Researcher: The target is a bacterial polymerase beta nucleotidyltransferase domain-containing protein.

Target sequence: MKSGLSKKTLEKINTVFQQHPEIKTVRLFGSRAIGNYRKNSDIDLALTGKLNDQLLNRIYHELDELPLPYLFDVKIYSQISHAGLKKHIKFFGKEIYSKKQSKERRRLAKSLNPIKKRN

Starting minibinder: NLDLSEIEGADYVEAENENGDYLSFAVKDGTYHFSLKAASSGDYVYVESDSHEVFLLMKRSLRAFKEGDLDEAFEYAEKAAASSPRAYVRRKSQ

A model of the two together, with the target as the first chain:
């Protein structure tokens, strides 16, 4: 089984990332990425991009405010010093958000509506 | 305790510590369902609400519970209950 998080729930979580252009990717890691999570497991997230601690704290607060019962743990991937954790995220992490994919969807949506904009 | 099978489509957290204290927290269609029970005393709080303020108190209770502070977890749970017309609080008699 995947993460124990529905598509609808992941979409709510991704709305936070969509508001921050500094985020390049977000990977789910830990027990929810492996599939051995418990009913009280946190949502563990590793972020890449042009990030600092101040922005990370803002993202954490916005996630915590979502109308979801889960607790979140967020990390900046490049700042992780523990080699085992970095390897775990790299090999077992699941990408749940990509700025590149978001741009591709926006490009496709524009191409599907060109007639209305041509007047 | 909330049963996930009875709340279709809910996001749900259930936690139990080594003392047997139990917490459940579910969100479905904008409605928040929360319970907290102390194993030794039988103290119990149940709260149902659609208020964001009450939801935040439930989240603080969950965080305190997971950090091992049962007294703080109950403090927040009781504040949540006091702010909801759909709440039940049972105190252990002395």
């Amino acid at each position: 089984m995947k993460s124990g998080l529905s598509k609808k729930t992941l979409e709510k979580i991704n709305t936070v990332f969509q508001q921050h252009p500094e985020i390049k990717t977000v990977r789910l890691f830990g027990s929810r990425a492996i599939g051995n999570y418990r009913k009280n497991s946190d949502i563990d997230l590793a972020l890449t991009g042009k990030l600092n601690d101040q922005l990370l704290n803002r993202i954490y607060h916005e996630l915590d405010e979502l109308p979801l019962p889960y607790l979140f743990d967020v990390k900046i991937y490049s700042q992780i010093s523990h080699a085992g954790l970095k390897k775990h995220i790299k090999f077992f992490g699941k990408e749940i958000y990509s700025k590149k994919q978001s741009k591709e969807r926006r490009r496709l949506a524009k191409s599907l509506n060109p007639i209305k904009k041509r007047n | 305790n909330l049963d996930l099978s009875e709340i279709e489509g809910a996001d749900y957290v259930e936690a139990e510590n080594e003392n047997g204290d139990y917490l459940s927290f579910a969100v479905k269609d904008g409605t928040y369902h929360f319970s907290l029970k102390a194993a030794s005393s039988g103290d119990y709080v149940y709260v149902e609400s659609d208020s964001h303020e009450v939801f935040l108190l439930m989240k603080r209770s969950l965080r305190a519970f997971k950090e091992g502070d049962l007294d703080e977890a109950f403090e927040y749970a009781e504040k949540a209950a006091a702010s909801s017309p759909r709440a039940y609080v049972r105190r252990k008699s002395q």

Modeller: Every structure and effect on binding here is a model's prediction, untested at the bench.

Researcher: In the binder's first strand, D11 hydrogen-bonds to target T9 and Y70 and rests against T9 and L68 through Y70. What does D11E do?

Modeller: It is predicted to diminish binding. Glutamate keeps those bonds and adds target S6, but stops packing against T9 and L68, while binder E14 loses a backbone bond to target K39. The longer chain probably fits less snugly.

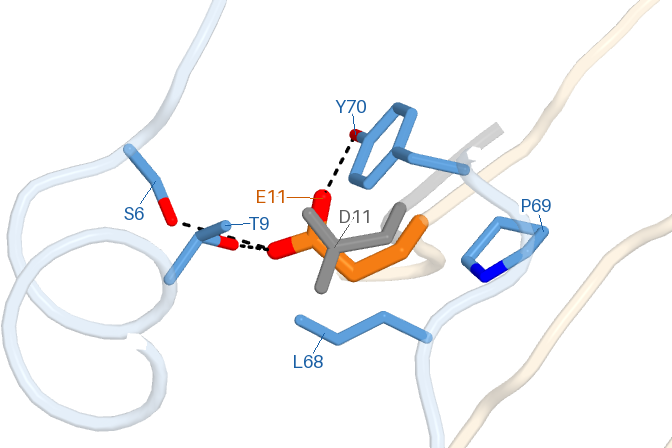
D11E beside target T9 and Y70, with the old side chain gray, the new orange and target residues blue. Here and below, any dashes link polar atoms that lie close in one sampled model; the discussion ignores those that don't recur across predictions.

Researcher: In the binder's first helix, F55 lies against target L66, P67 and L68, and L56 grazes target E65. What about F55Y with L56H?

Modeller: A large predicted loss. Y55 trades that packing for hydrogen bonds to the target backbone, and H56 bonds to E65. Losing hydrophobic contact may be the cost, though either edit could be responsible.

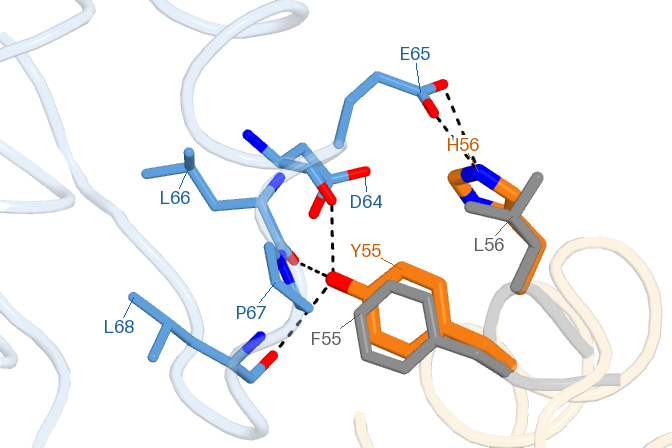
F55Y and L56H near target D64 through L68.

Researcher: Binder K59, in the same helix, bonds to the backbone of target D64, L68 and Y70, forms a salt bridge with D64, and touches P69 and L71. Suppose K59Q accompanies D11E?

Modeller: The pair is predicted to diminish binding sharply, leaving no reliable pose. D11E alone was milder, which suggests that neutral, shorter glutamine cannot replace lysine.

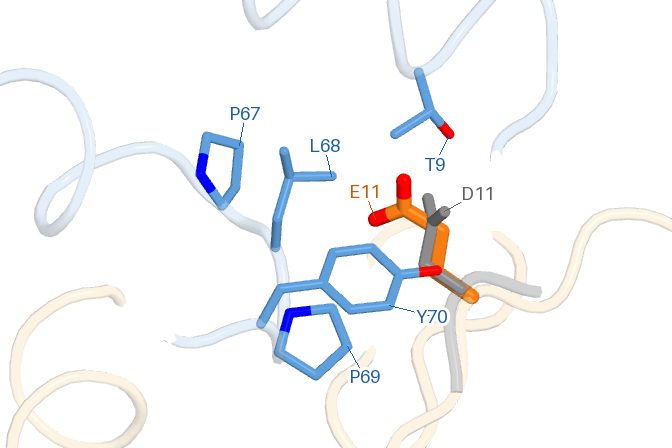
D11E near target T9 and Y70, with the variant overlaid on the earlier pose.

Researcher: And D11R, at the aspartate that bonds to target T9 and Y70?

Modeller: The predicted loss is large, and the binder cannot be placed confidently. Arginine is bulky and reverses the charge, so it probably cannot reproduce aspartate's compact hydrogen bonding.

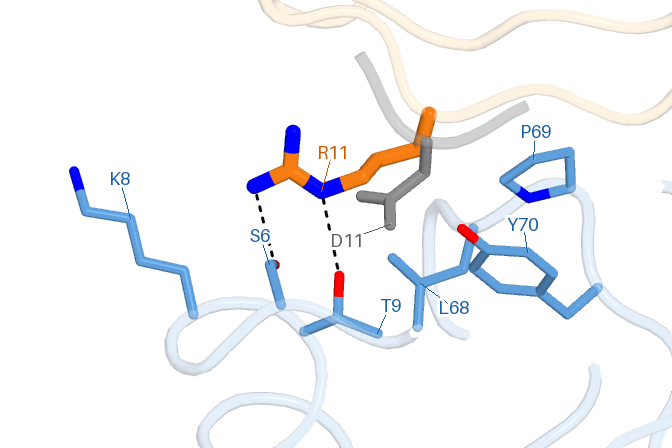
D11R near target K8, T9 and Y70.

Researcher: Binder L62, in the first helix, touches target L71. How does L62Y fare?

Modeller: It is predicted to boost binding and becomes the incumbent. Tyrosine keeps the L71 contact and hydrogen-bonds to the backbone of target N40, although binder V13 loses touch with N40. A hydrophobic ring with a polar tip seems suited to spanning these sites.

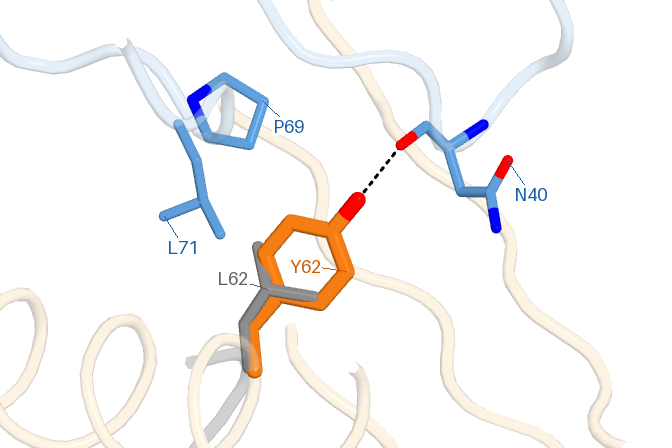
L62Y with target N40, P69 and L71.

Researcher: With Y62 in place, binder D11 still bonds to target T9 and Y70. What does D11E do now?

Modeller: Again there is a predicted loss. Glutamate reaches target S6 but gives up packing on T9 and L68, so the extra bond apparently cannot repay the looser fit.

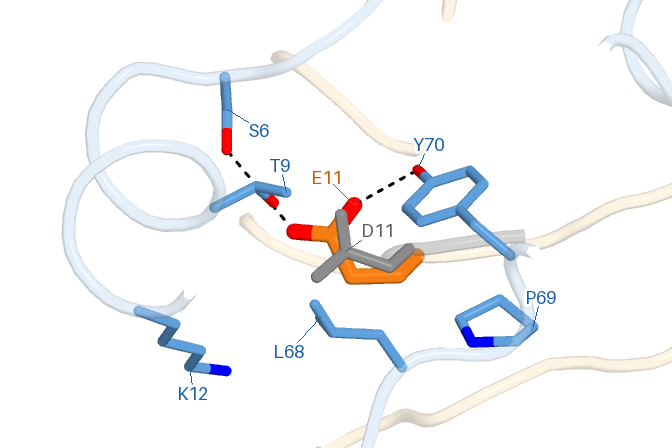
D11E among target S6, T9, L68 and Y70.

Researcher: What about K59S, at the lysine that engages target D64 and the L68 and Y70 backbone?

Modeller: Serine is predicted to diminish binding severely, with no dependable pose. It likely lacks the reach and charge to gather those backbone carbonyls and pair with D64.

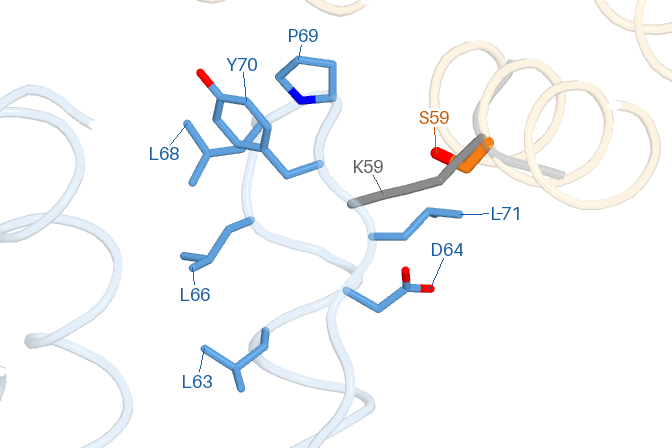
K59S near target D64, L68 and Y70, overlaid on the earlier pose.

Researcher: Binder H52, in the first helix, leans on target E65. And H52Y?

Modeller: Predicted binding is essentially unchanged, so the incumbent stays. Tyrosine swaps the packing for a bond to E65's backbone, perhaps an even trade.

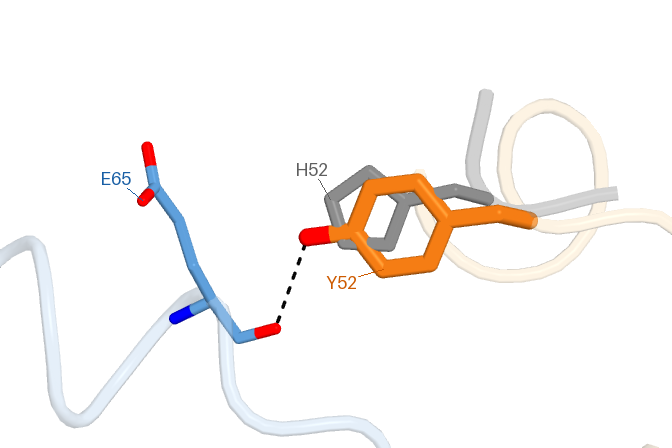
H52Y beside target E65.

Researcher: Suppose D11E, by target T9 and Y70, comes with R90L, at a fifth-strand binder position that makes no lasting target contact?

Modeller: That gives a predicted loss. E11 holds its bonds and the L68 contact but again loses T9 packing, while L90 makes no stable contact. The result resembles D11E alone.

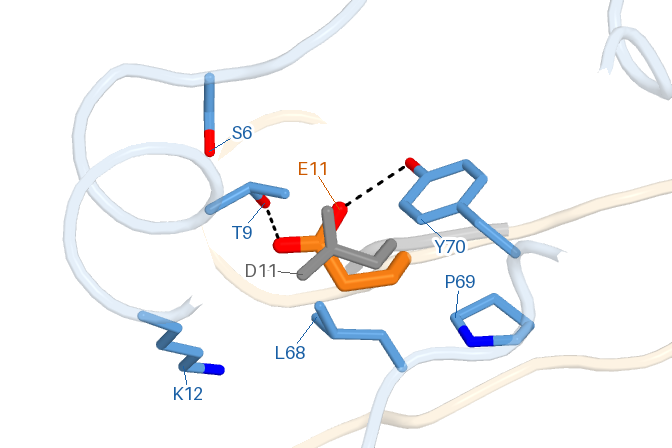
D11E with target T9, L68, P69 and Y70.

Researcher: Binder F25, in the second strand, rests on target P69. Binder K66, in the first helix, bonds to target N40's backbone and pairs with D42. What of F25I with K66M?

Modeller: Together they are predicted to diminish binding. I25 still touches P69, and M66 touches N40 but forms neither the bond nor the salt bridge. Losing those is a plausible cause, though the smaller side chain at 25 may contribute.

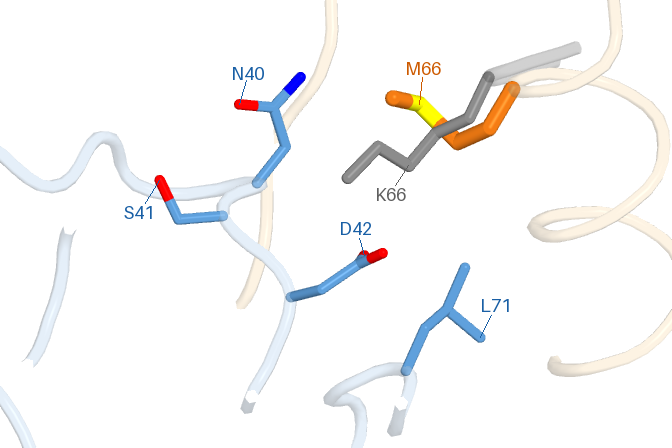
K66M near target N40 and D42.

Researcher: Binder A15, in the first strand, touches target N40, and binder F55 covers target L66 through L68. How about A15V with F55Y?

Modeller: The design shows a heavy predicted loss. V15 keeps the N40 contact, while Y55 bonds to the target backbone and leaves P67 and L68. Both designs containing F55Y shed that packing, which casts suspicion on the hydroxyl without isolating it.

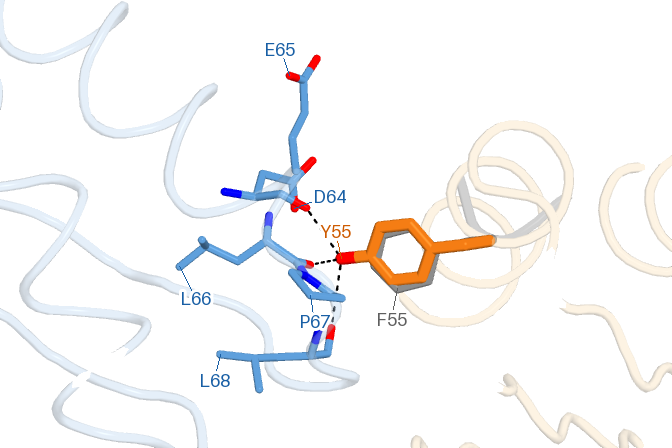
F55Y beside target D64 through L68.

Researcher: Binder K59 and R63 both form salt bridges with target D64 and touch L71, and R63 also bonds to target Y60. What follows from K59L with R63L?

Modeller: A large predicted loss, with no trustworthy pose. Leucines can neither pair with D64 nor donate side-chain hydrogen bonds, which probably explains it. R63's own share is unresolved.

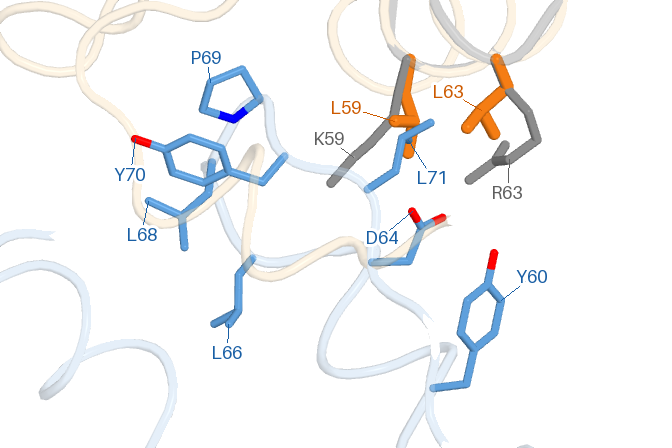
K59L and R63L near target Y60, D64 and L71, overlaid on the earlier pose.

Researcher: Binder Y12, in the first strand, only brushes target K39, P69 and Y70, and binder Y76, in the second helix, has no persistent target contact. And Y12I with Y76L?

Modeller: This is a predicted gain, and both edits join Y62 in the incumbent. The new residues engage the target no more than the old, so contacts do not explain it, and neither edit can be credited alone.

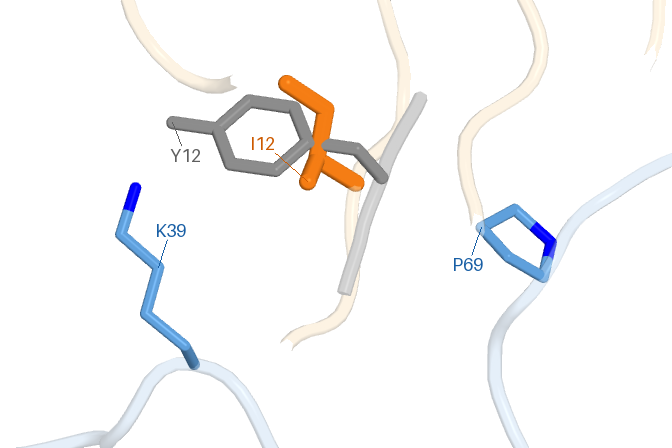
Y12I near target K39 and P69.

Researcher: What does F25R do, where the binder's ring meets target P69?

Modeller: It is predicted to diminish binding greatly. Arginine still touches P69 and bonds to its backbone, but binder D11 loses packing on target T9 and L68, and binder K59 loses its bond to L68. A long, charged chain may unsettle this nonpolar patch.

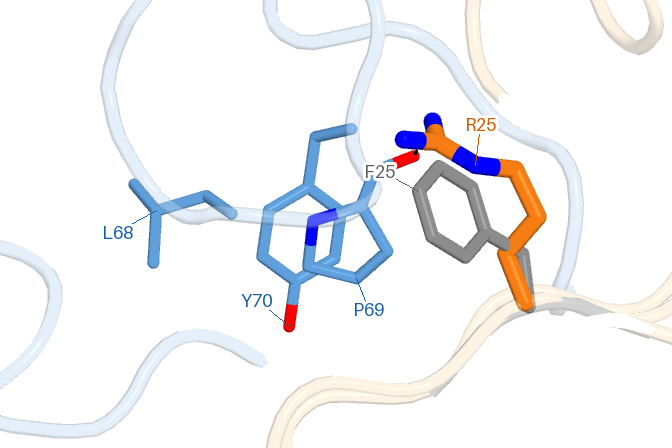
F25R beside target L68, P69 and Y70.

Researcher: Binder H33, in the third strand, and L57, in the first helix, have no regular contact with the target. What about H33T with L57Y?

Modeller: Predicted binding holds about level, and the incumbent stands. Neither new residue engages the target, which may be why, although binder E14 loses its backbone bond to target N40.

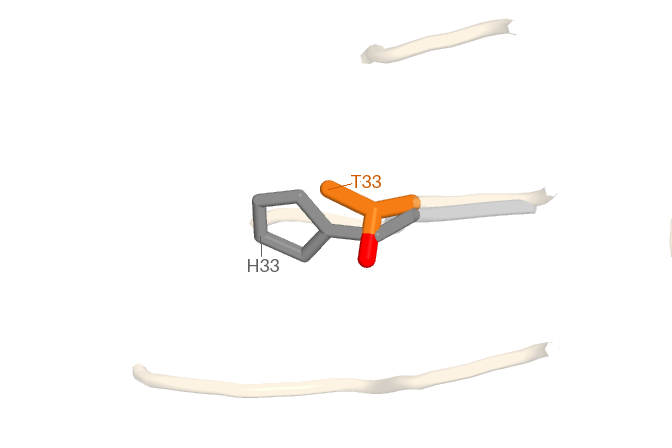
H33T, with no target residue close enough to draw.

Researcher: Binder I12 skims target K39, P69 and Y70, while binder V13 nestles against P69 and Y70. How do I12E and V13E fare together?

Modeller: They bring a steep predicted loss. E12 forms a salt bridge with target K39 and E13 with target R32, but binder E14 loses its backbone bonds to K39 and N40. That backbone pairing seems worth more than the new charges.

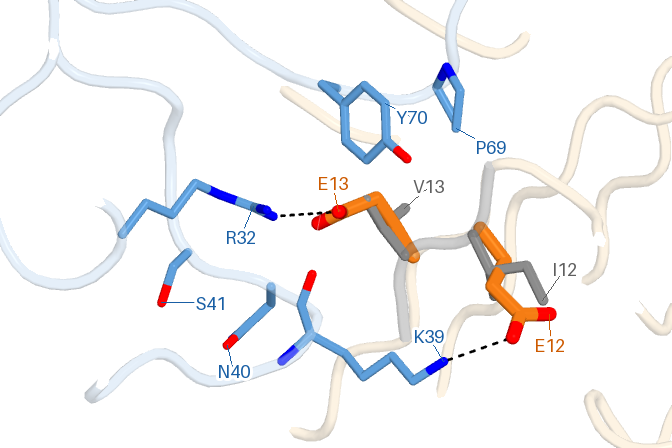
I12E and V13E near target R32, K39, N40 and P69.

Researcher: And K59P, at the lysine bridging target D64 and the L68 and Y70 backbone?

Modeller: Proline is predicted to diminish binding drastically, and no credible pose emerges. It removes the charged amine and may also kink the helix.

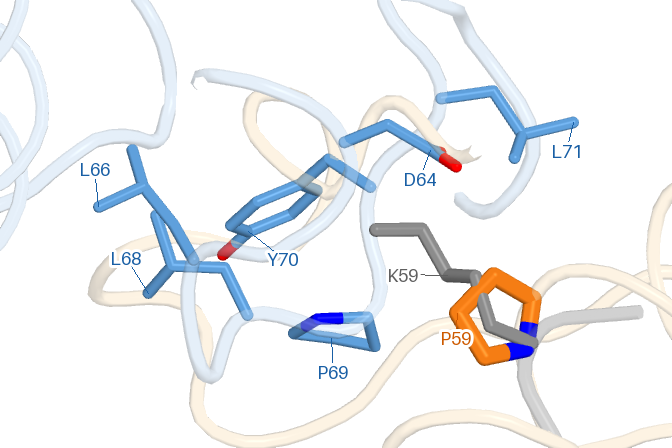
K59P near target D64, L68 and Y70, overlaid on the earlier pose.

Researcher: Which design is best overall?

Modeller: The one carrying Y12I, L62Y and Y76L, a large predicted gain over the start, with a confidently modelled interface.

Its sequence: NLDLSEIEGADIVEAENENGDYLSFAVKDGTYHFSLKAASSGDYVYVESDSHEVFLLMKRSYRAFKEGDLDEAFELAEKAAASSPRAYVRRKSQ

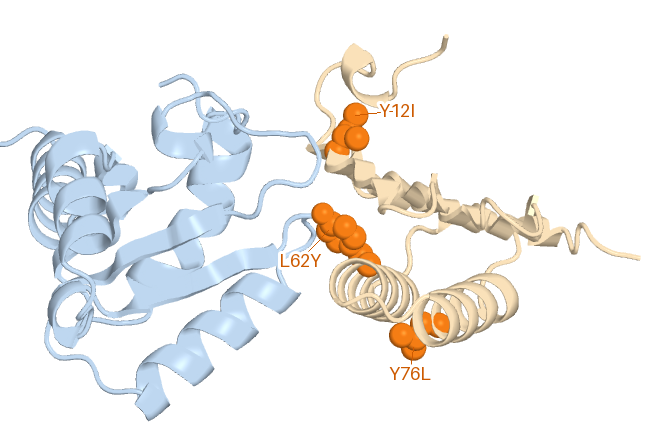
The final complex, with the target pale blue, the binder pale orange and changed side chains as orange spheres.

Researcher: What does this target want from a binder?

Modeller: The predictions favor hydrophobic cover for the target's L66 through P69 loop, supplied by binder F25, V27, Y32 and F55, with V13 against P69 and Y70. They favor lysine at binder 59, bonding to the target backbone and sharing D64 with binder R63, and a short aspartate at 11 for target T9 and Y70. Tyrosine is preferred at 62, against target L71, though its bond to N40 is absent from the final model. Binder E14's backbone pairs with target K39 and N40, while binder K66 engages N40 and D42.

The predictions argue against replacing K59, lengthening D11 or putting arginine at 25 and, less certainly, against tyrosine at 55, methionine at 66 or glutamates at 12 and 13. New polar contacts tend to accompany a predicted loss when existing packing or backbone pairing disappears.